We begin with a nanobody of 120 residues and its target, a DprA winged helix domain-containing protein from Bacteroidota.

Here is the target: MSNANEVHRKIKEISSRVANPRPAVAILGVANELMINREQLMPFLRELQSLRLIKLEGTEALRLTLLGGAVKR

And here is the starting design: EVQLVESGGGLVQAGGSLRLSCAASGFTFSSNPMTWYRQAPGKEREWVAAIYSNGGTLYADSVKGRFTISRDNSKNTVYLQMNSLKPEDTAVYYCNVVLYSGEKQGPDYWGQGTQVTVSS

Computed backbone of the complex, before any changes:
Amino acid sequence: MSNANEVHRKIKEISSRVANPRPAVAILGVANELMINREQLMPFLRELQSLRLIKLEGTEALRLTLLGGAVKR
Amino acid sequence: EVQLVESGGGLVQAGGSLRLSCAASGFTFSSNPMTWYRQAPGKEREWVAAIYSNGGTLYADSVKGRFTISRDNSKNTVYLQMNSLKPEDTAVYYCNVVLYSGEKQGPDYWGQGTQVTVSS
Repeated sequence: MSNANEVHRKIKEISSRVANPRPAVAILGVANELMINREQLMPFLRELQSLRLIKLEGTEALRLTLLGGAVKR
Repeated sequence: EVQLVESGGGLVQAGGSLRLSCAASGFTFSSNPMTWYRQAPGKEREWVAAIYSNGGTLYADSVKGRFTISRDNSKNTVYLQMNSLKPEDTAVYYCNVVLYSGEKQGPDYWGQGTQVTVSS
């Protein structure tokens, strides 16, 4: 079962694959790598946004904030 | 209506400890993450620590190892245990929550803050 902290780590991993330090990340891409559907993912994304760790951009994408990229467990 | 009330601040000598509380009401506390911020005079508000709804924690580098955020869902309260306090920790400490209305992000809510003063 995924949780918001696991989702945050996955987003950081996906974001690190490209040279852009805070790239747009497809929401369905995150869902696919976590092996869950969008409906299961969205509550976690809302939690991350309420913590100011990501910004949701439209209905299909998200981006780490500066804080969200920097913080560690 | 949403209310956040911080308490536990005060004057303490460097090296001392304080425990802050943030009593929350007016929303489903157990379903929402909570954050502590602080603001020193003349500075921008600074993120300090956050706690996920499931209890996972995050800390700013400047407080990691010294501060512990925790929550008690039965009391609708989030805490910040501050150990090994330094004069640089002097600030007003605020708790914060951002709520959703359905799928739309609603406003964020702030307490009025509690003053922490660390003397050298």

Numbering runs sequentially along each chain, not by an antibody scheme. Every structure and outcome I describe is a model's prediction, plausible but unverified by experiment.

The nanobody leans against the target helix running through R46 to L51. From CDR1 and CDR2, P33 and Y52 cover target E47 and L51, while S53 hydrogen-bonds to that same glutamate. From CDR3, V98, Y100 and Q105 meet target R46, Q49 and S50, and D108 forms a salt bridge with target R52. Binder W47, L58 and K64 reach the target's C-terminal end.

At each step we compare a mutant with the parent sequence, meaning the best design so far.

## Step 1: L58A

Swapped into the parent sequence, L58A is predicted to impair binding severely. This CDR2 leucine rests against target L53 and V71, and with alanine the model finds no convincing placement for the binder. A methyl group is probably too short to reach that hydrophobic patch.

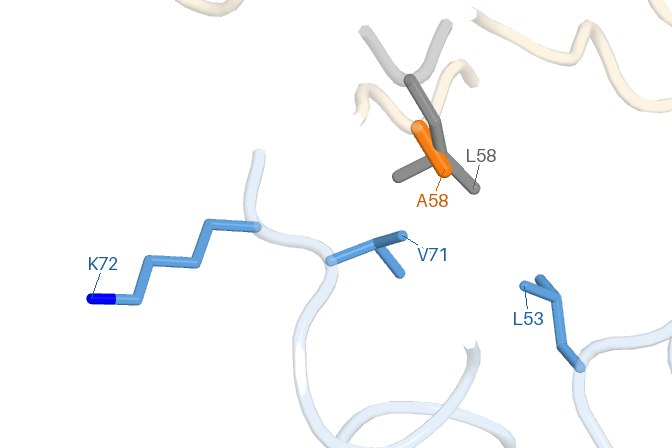
L58A beside target L53, V71 and K72, with the old side chain gray, the new one orange and target residues blue. Each close-up shows one of several predicted models, with close polar atoms joined by dashes; the discussion ignores those that don't recur across predictions.

## Step 2: S53I

With S53I in place, predicted binding is far weaker. Serine holds target E47 through both backbone and side-chain hydrogen bonds. Isoleucine yields no reliable complex, plausibly because it replaces the hydroxyl with greasy bulk beside a charge.

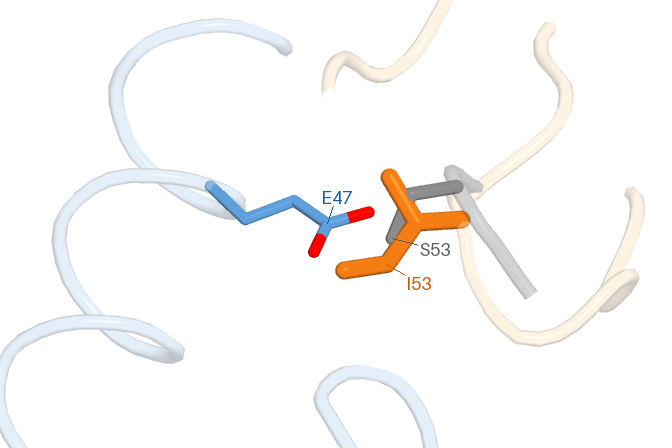
S53I laid onto the parent's pose, beside target E47.

## Step 3: Y100Q

Y100Q renders the binder neither more nor less potent in the model. Tyrosine lies against target R46 and hydrogen-bonds to Q49. Glutamine keeps both partners and adds a bond to target S50, but binder Q105 loses its bond to Q49. The changes may cancel, and we keep tyrosine.

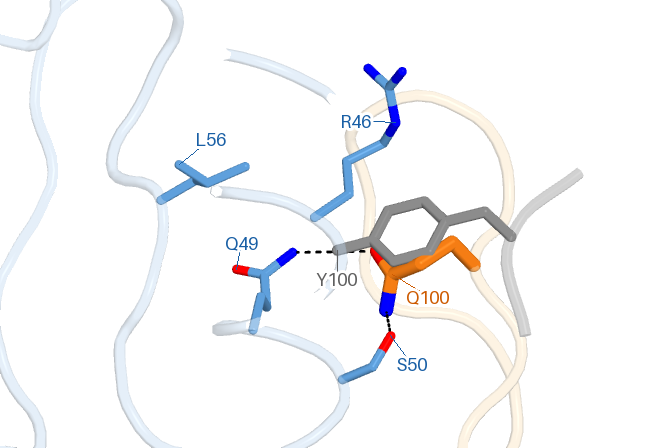
Y100Q with target R46, Q49, S50 and L56.

## Step 4: V98T

For V98T, the prediction is essentially unchanged affinity. Threonine, shaped much like valine, preserves the contact with target S50. An added backbone hydrogen bond there brings no evident benefit, so valine stays.

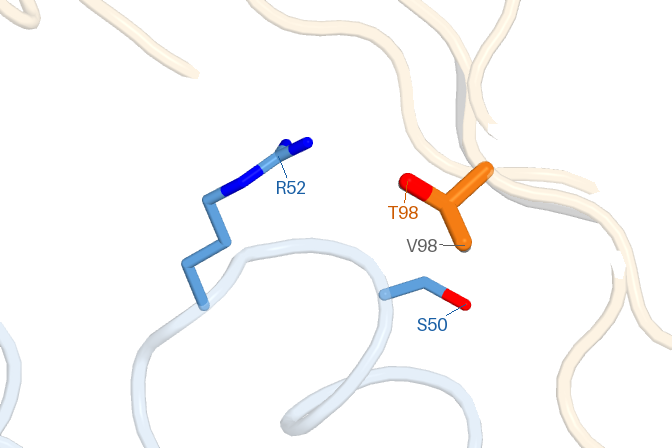
V98T near target S50 and R52.

## Step 5: Y52W

Y52W makes computed binding much weaker. The tyrosine nestles between two target helices, touching A4 and N5 on one and E47, L48 and L51 on the other, and hydrogen-bonding to H8. With tryptophan, the binder's placement becomes uncertain, suggesting that the double ring does not fit.

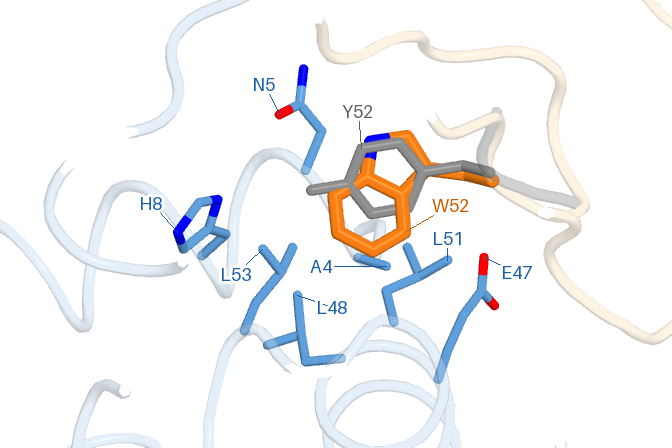
Y52W among target A4, N5, H8, E47, L48 and L51.

## Step 6: S53Y

Introduced into the parent sequence, S53Y sharply impairs modelled binding, and no dependable pose emerges. Tyrosine does have a hydroxyl, but presumably carries it too far out to reproduce serine's grip on target E47.

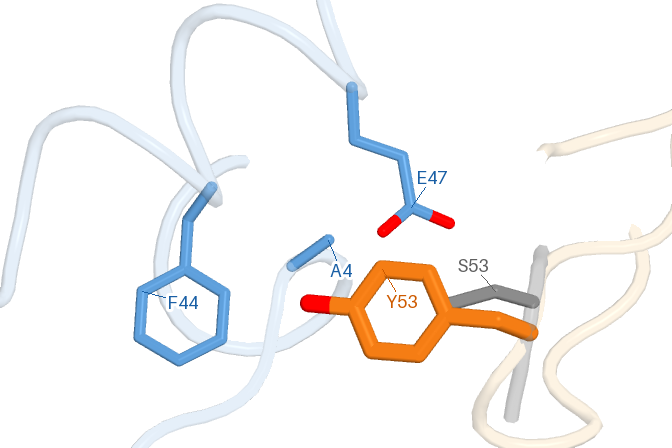
S53Y laid onto the parent's pose, with target A4, F44 and E47.

## Step 7: Q105H

With Q105H, binding is expected to be weaker than for the parent sequence. Glutamine both touches target Q49 and hydrogen-bonds to it, whereas histidine only touches it. The rigid ring may be unable to aim a nitrogen at that partner.

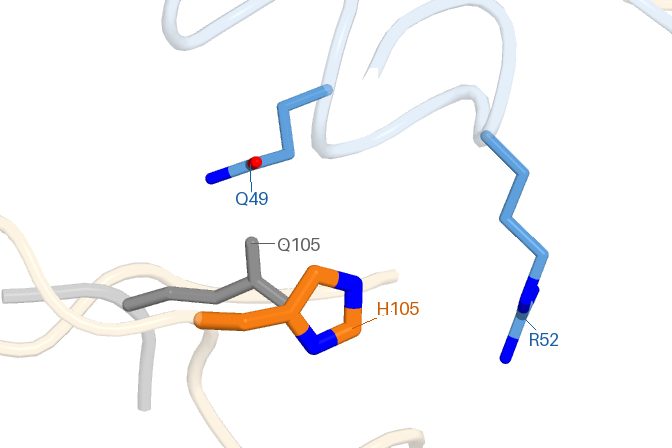
Q105H near target Q49 and R52.

## Step 8: V98D

V98D renders the binder less potent, by prediction. Valine sits against target S50; with aspartate, the binder adopts a different pose, and the new residue only grazes target R52 and T65. The cost of burying a charge could explain the shift.

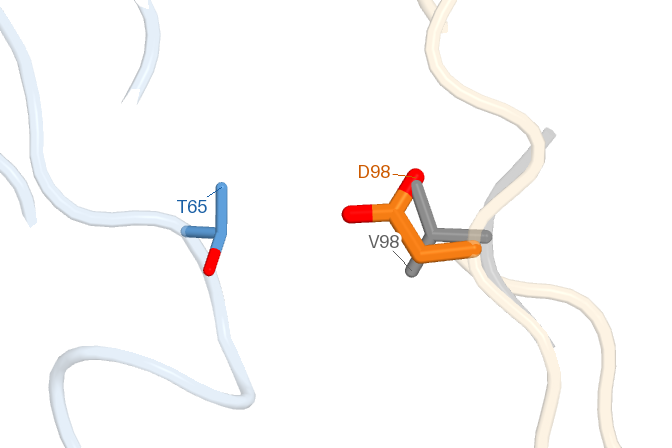
V98D near target T65, with the old binder laid onto the new pose.

## Step 9: L58V

For L58V, computed affinity is about the same. Valine keeps target V71 but lets go of L53. Meanwhile binder W47 and A50 pick up contacts with target L51, and binder Y52 slips off target E47. Unlike alanine, valine seems large enough to serve here, though we retain leucine.

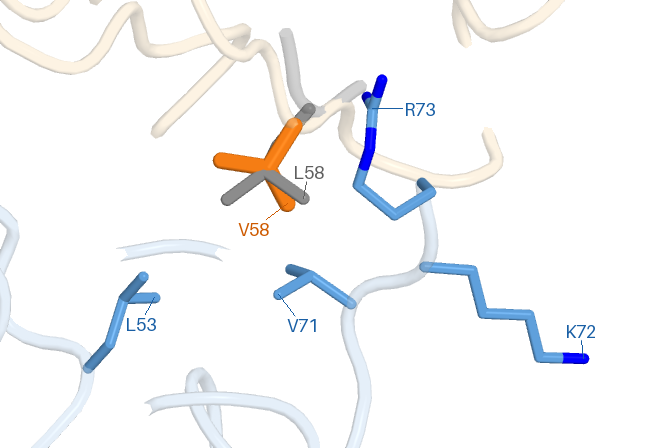
L58V with target L53, V71, K72 and R73.

## Step 10: Y100W

Y100W makes predicted binding stronger. Like tyrosine, tryptophan lies along target R46, but it now hydrogen-bonds to that residue's backbone and to target S50. It also leans on target Q49 instead of bonding to it, while binder Q105 gives up its own packing there. The broader ring probably covers this face of the helix better. Y100W joins the parent sequence.

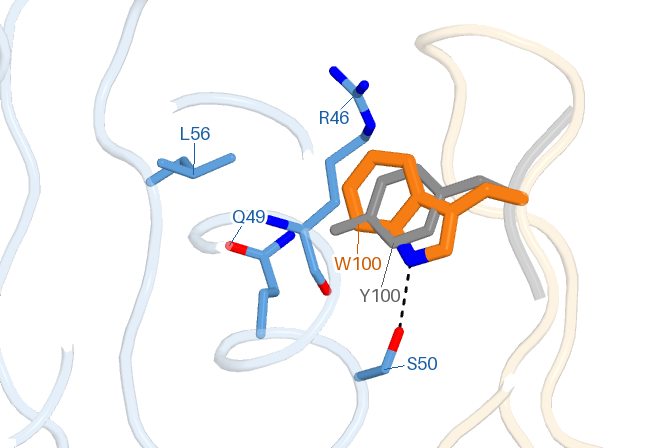
Y100W with target R46, Q49, S50 and L56.

## Step 11: S53H

Swapped into this new parent sequence, S53H greatly impairs predicted binding and leaves no trustworthy pose. Histidine can form hydrogen bonds, so polarity alone appears insufficient. Taken with isoleucine and tyrosine, it suggests there is little room beside target E47.

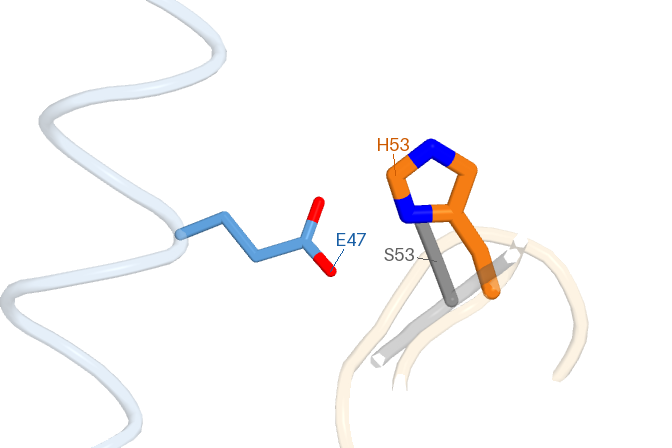
S53H laid onto the parent's pose, beside target E47.

## Step 12: Y59A

With Y59A in place, modelled binding is about the same. This CDR2 tyrosine only brushes target V71, and alanine makes no lasting contact, so the ring likely contributes little to the interface. The mutation is not carried forward.

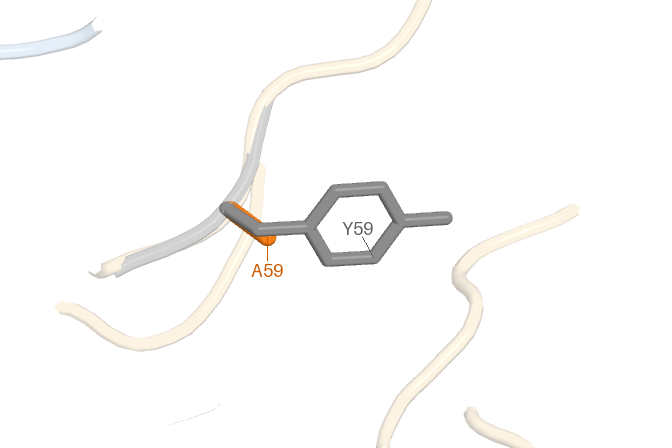
Y59A, with no target residue close enough to be drawn.

## Step 13: Y52R

Y52R renders the binder far less potent in the model, and tyrosine's fit between the helices gives way to an unresolved pose. Although target E47 is nearby, arginine would probably have to bury its charge among target A4, L48 and L51.

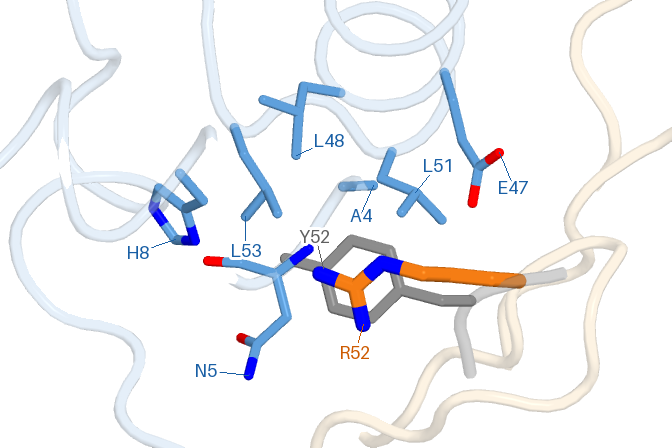
Y52R among target A4, N5, H8, E47, L48 and L51.

## Step 14: Y52M

For Y52M, the prediction is a large gain of affinity. Methionine keeps target A4, N5 and L51, while giving up E47, L48 and the hydrogen bond to H8.

Its neighbours adjust too. Binder W47 bonds to the backbone of target L51, binder A50 settles against that leucine, and binder L58 trades target L53 for H8. Hydrogen bonds from binder N96 to target R52 and from binder W100 to the target R46 backbone disappear.

My reading is that a slim, flexible, nonpolar side chain lets the surfaces seat better. Similar W47 and A50 contacts appear with L58V without a gain, however, so they cannot be the whole explanation. We carry Y52M forward.

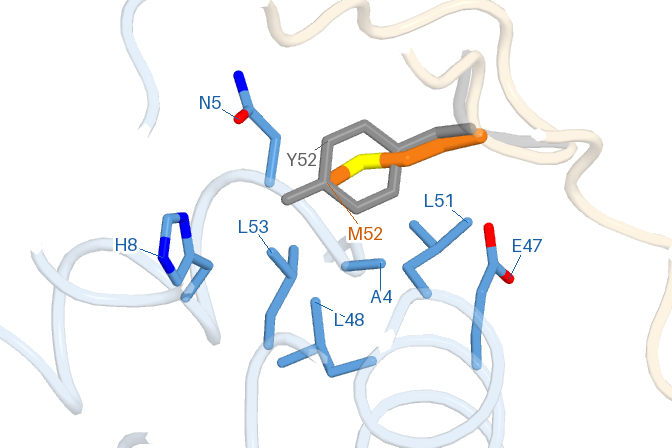
Y52M among target A4, N5, H8, E47, L48 and L51.

## Step 15: A50V

A50V makes expected binding much weaker. This CDR2 alanine sits directly against target L51, and with valine the model cannot place the binder reliably. The extra methyl groups probably wedge the surfaces apart.

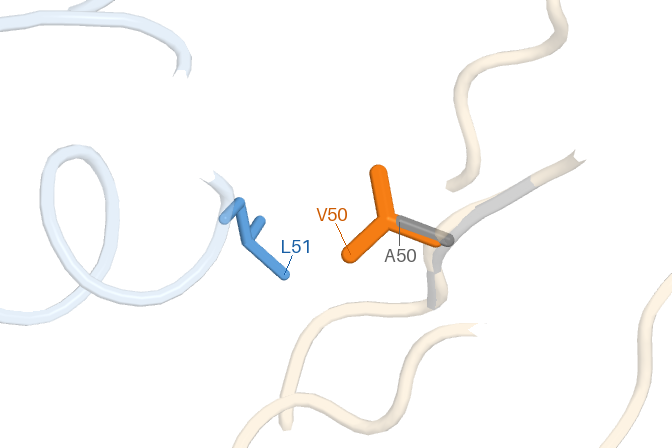
A50V laid onto the parent's pose, beside target L51.

## Step 16: P33A

Put into the parent sequence, P33A does not appreciably alter predicted binding. Alanine touches target E47 and L51 just as proline does, so the ring seems dispensable. With nothing gained, proline stays.

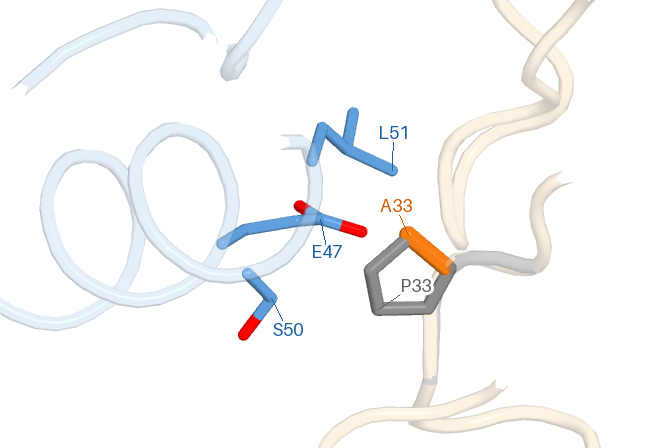
P33A with target E47, S50 and L51.

## Step 17: W100Y

With W100Y in place, computed binding is far weaker. Tyrosine still touches target R46 and hydrogen-bonds to its backbone and to target Q49. But tryptophan's packing against Q49 and bond to target S50 are gone, and binder A50 loses touch with target L51. The larger ring apparently helps seat the binder with M52 present too, so we keep it.

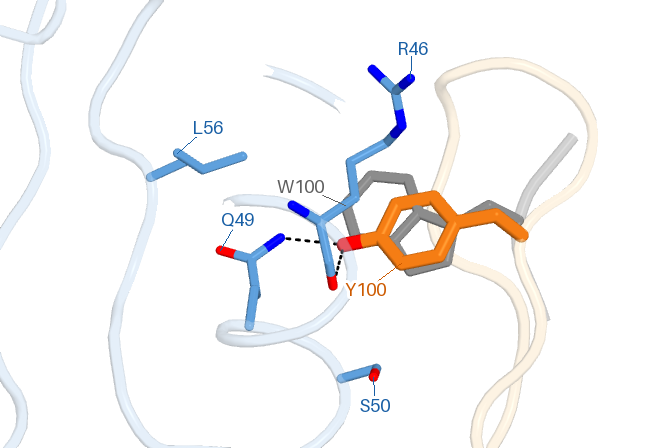
W100Y with target R46, Q49, S50 and L56.

## What this target wants

The best design overall is Y52M+Y100W, predicted with a confidently modelled interface to bind far better than the start.

Here is its sequence: EVQLVESGGGLVQAGGSLRLSCAASGFTFSSNPMTWYRQAPGKEREWVAAIMSNGGTLYADSVKGRFTISRDNSKNTVYLQMNSLKPEDTAVYYCNVVLWSGEKQGPDYWGQGTQVTVSS

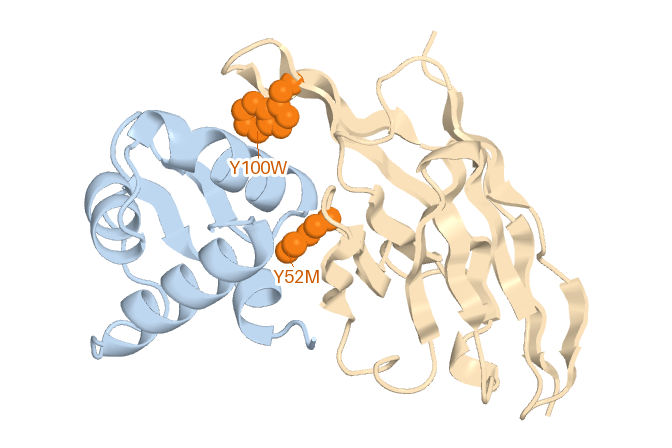
The whole final complex, target pale blue and binder pale orange, with the Y52M+Y100W side chains as orange spheres.

The predictions favor flexible, nonpolar methionine at binder position 52, against target A4, N5 and L51, and broad tryptophan at 100, across target R46, Q49 and S50. They favor keeping serine at 53 to bond with target E47, alanine at 50 against target L51, and glutamine at 105 to bond with target Q49. Leucine or valine suits position 58, beside target V71, and uncharged valine or threonine suits 98. Positions 33 and 59 tolerate alanine.

Around this core, binder Y37 and D108 hold target R52, while binder W47, D61 and K64 engage the target's C-terminal end, though no step tests these residues.

For predicted affinity, avoid added bulk at 50 or 53, tryptophan or arginine at 52, a negative charge at 98, histidine at 105, and trimming 58 to alanine.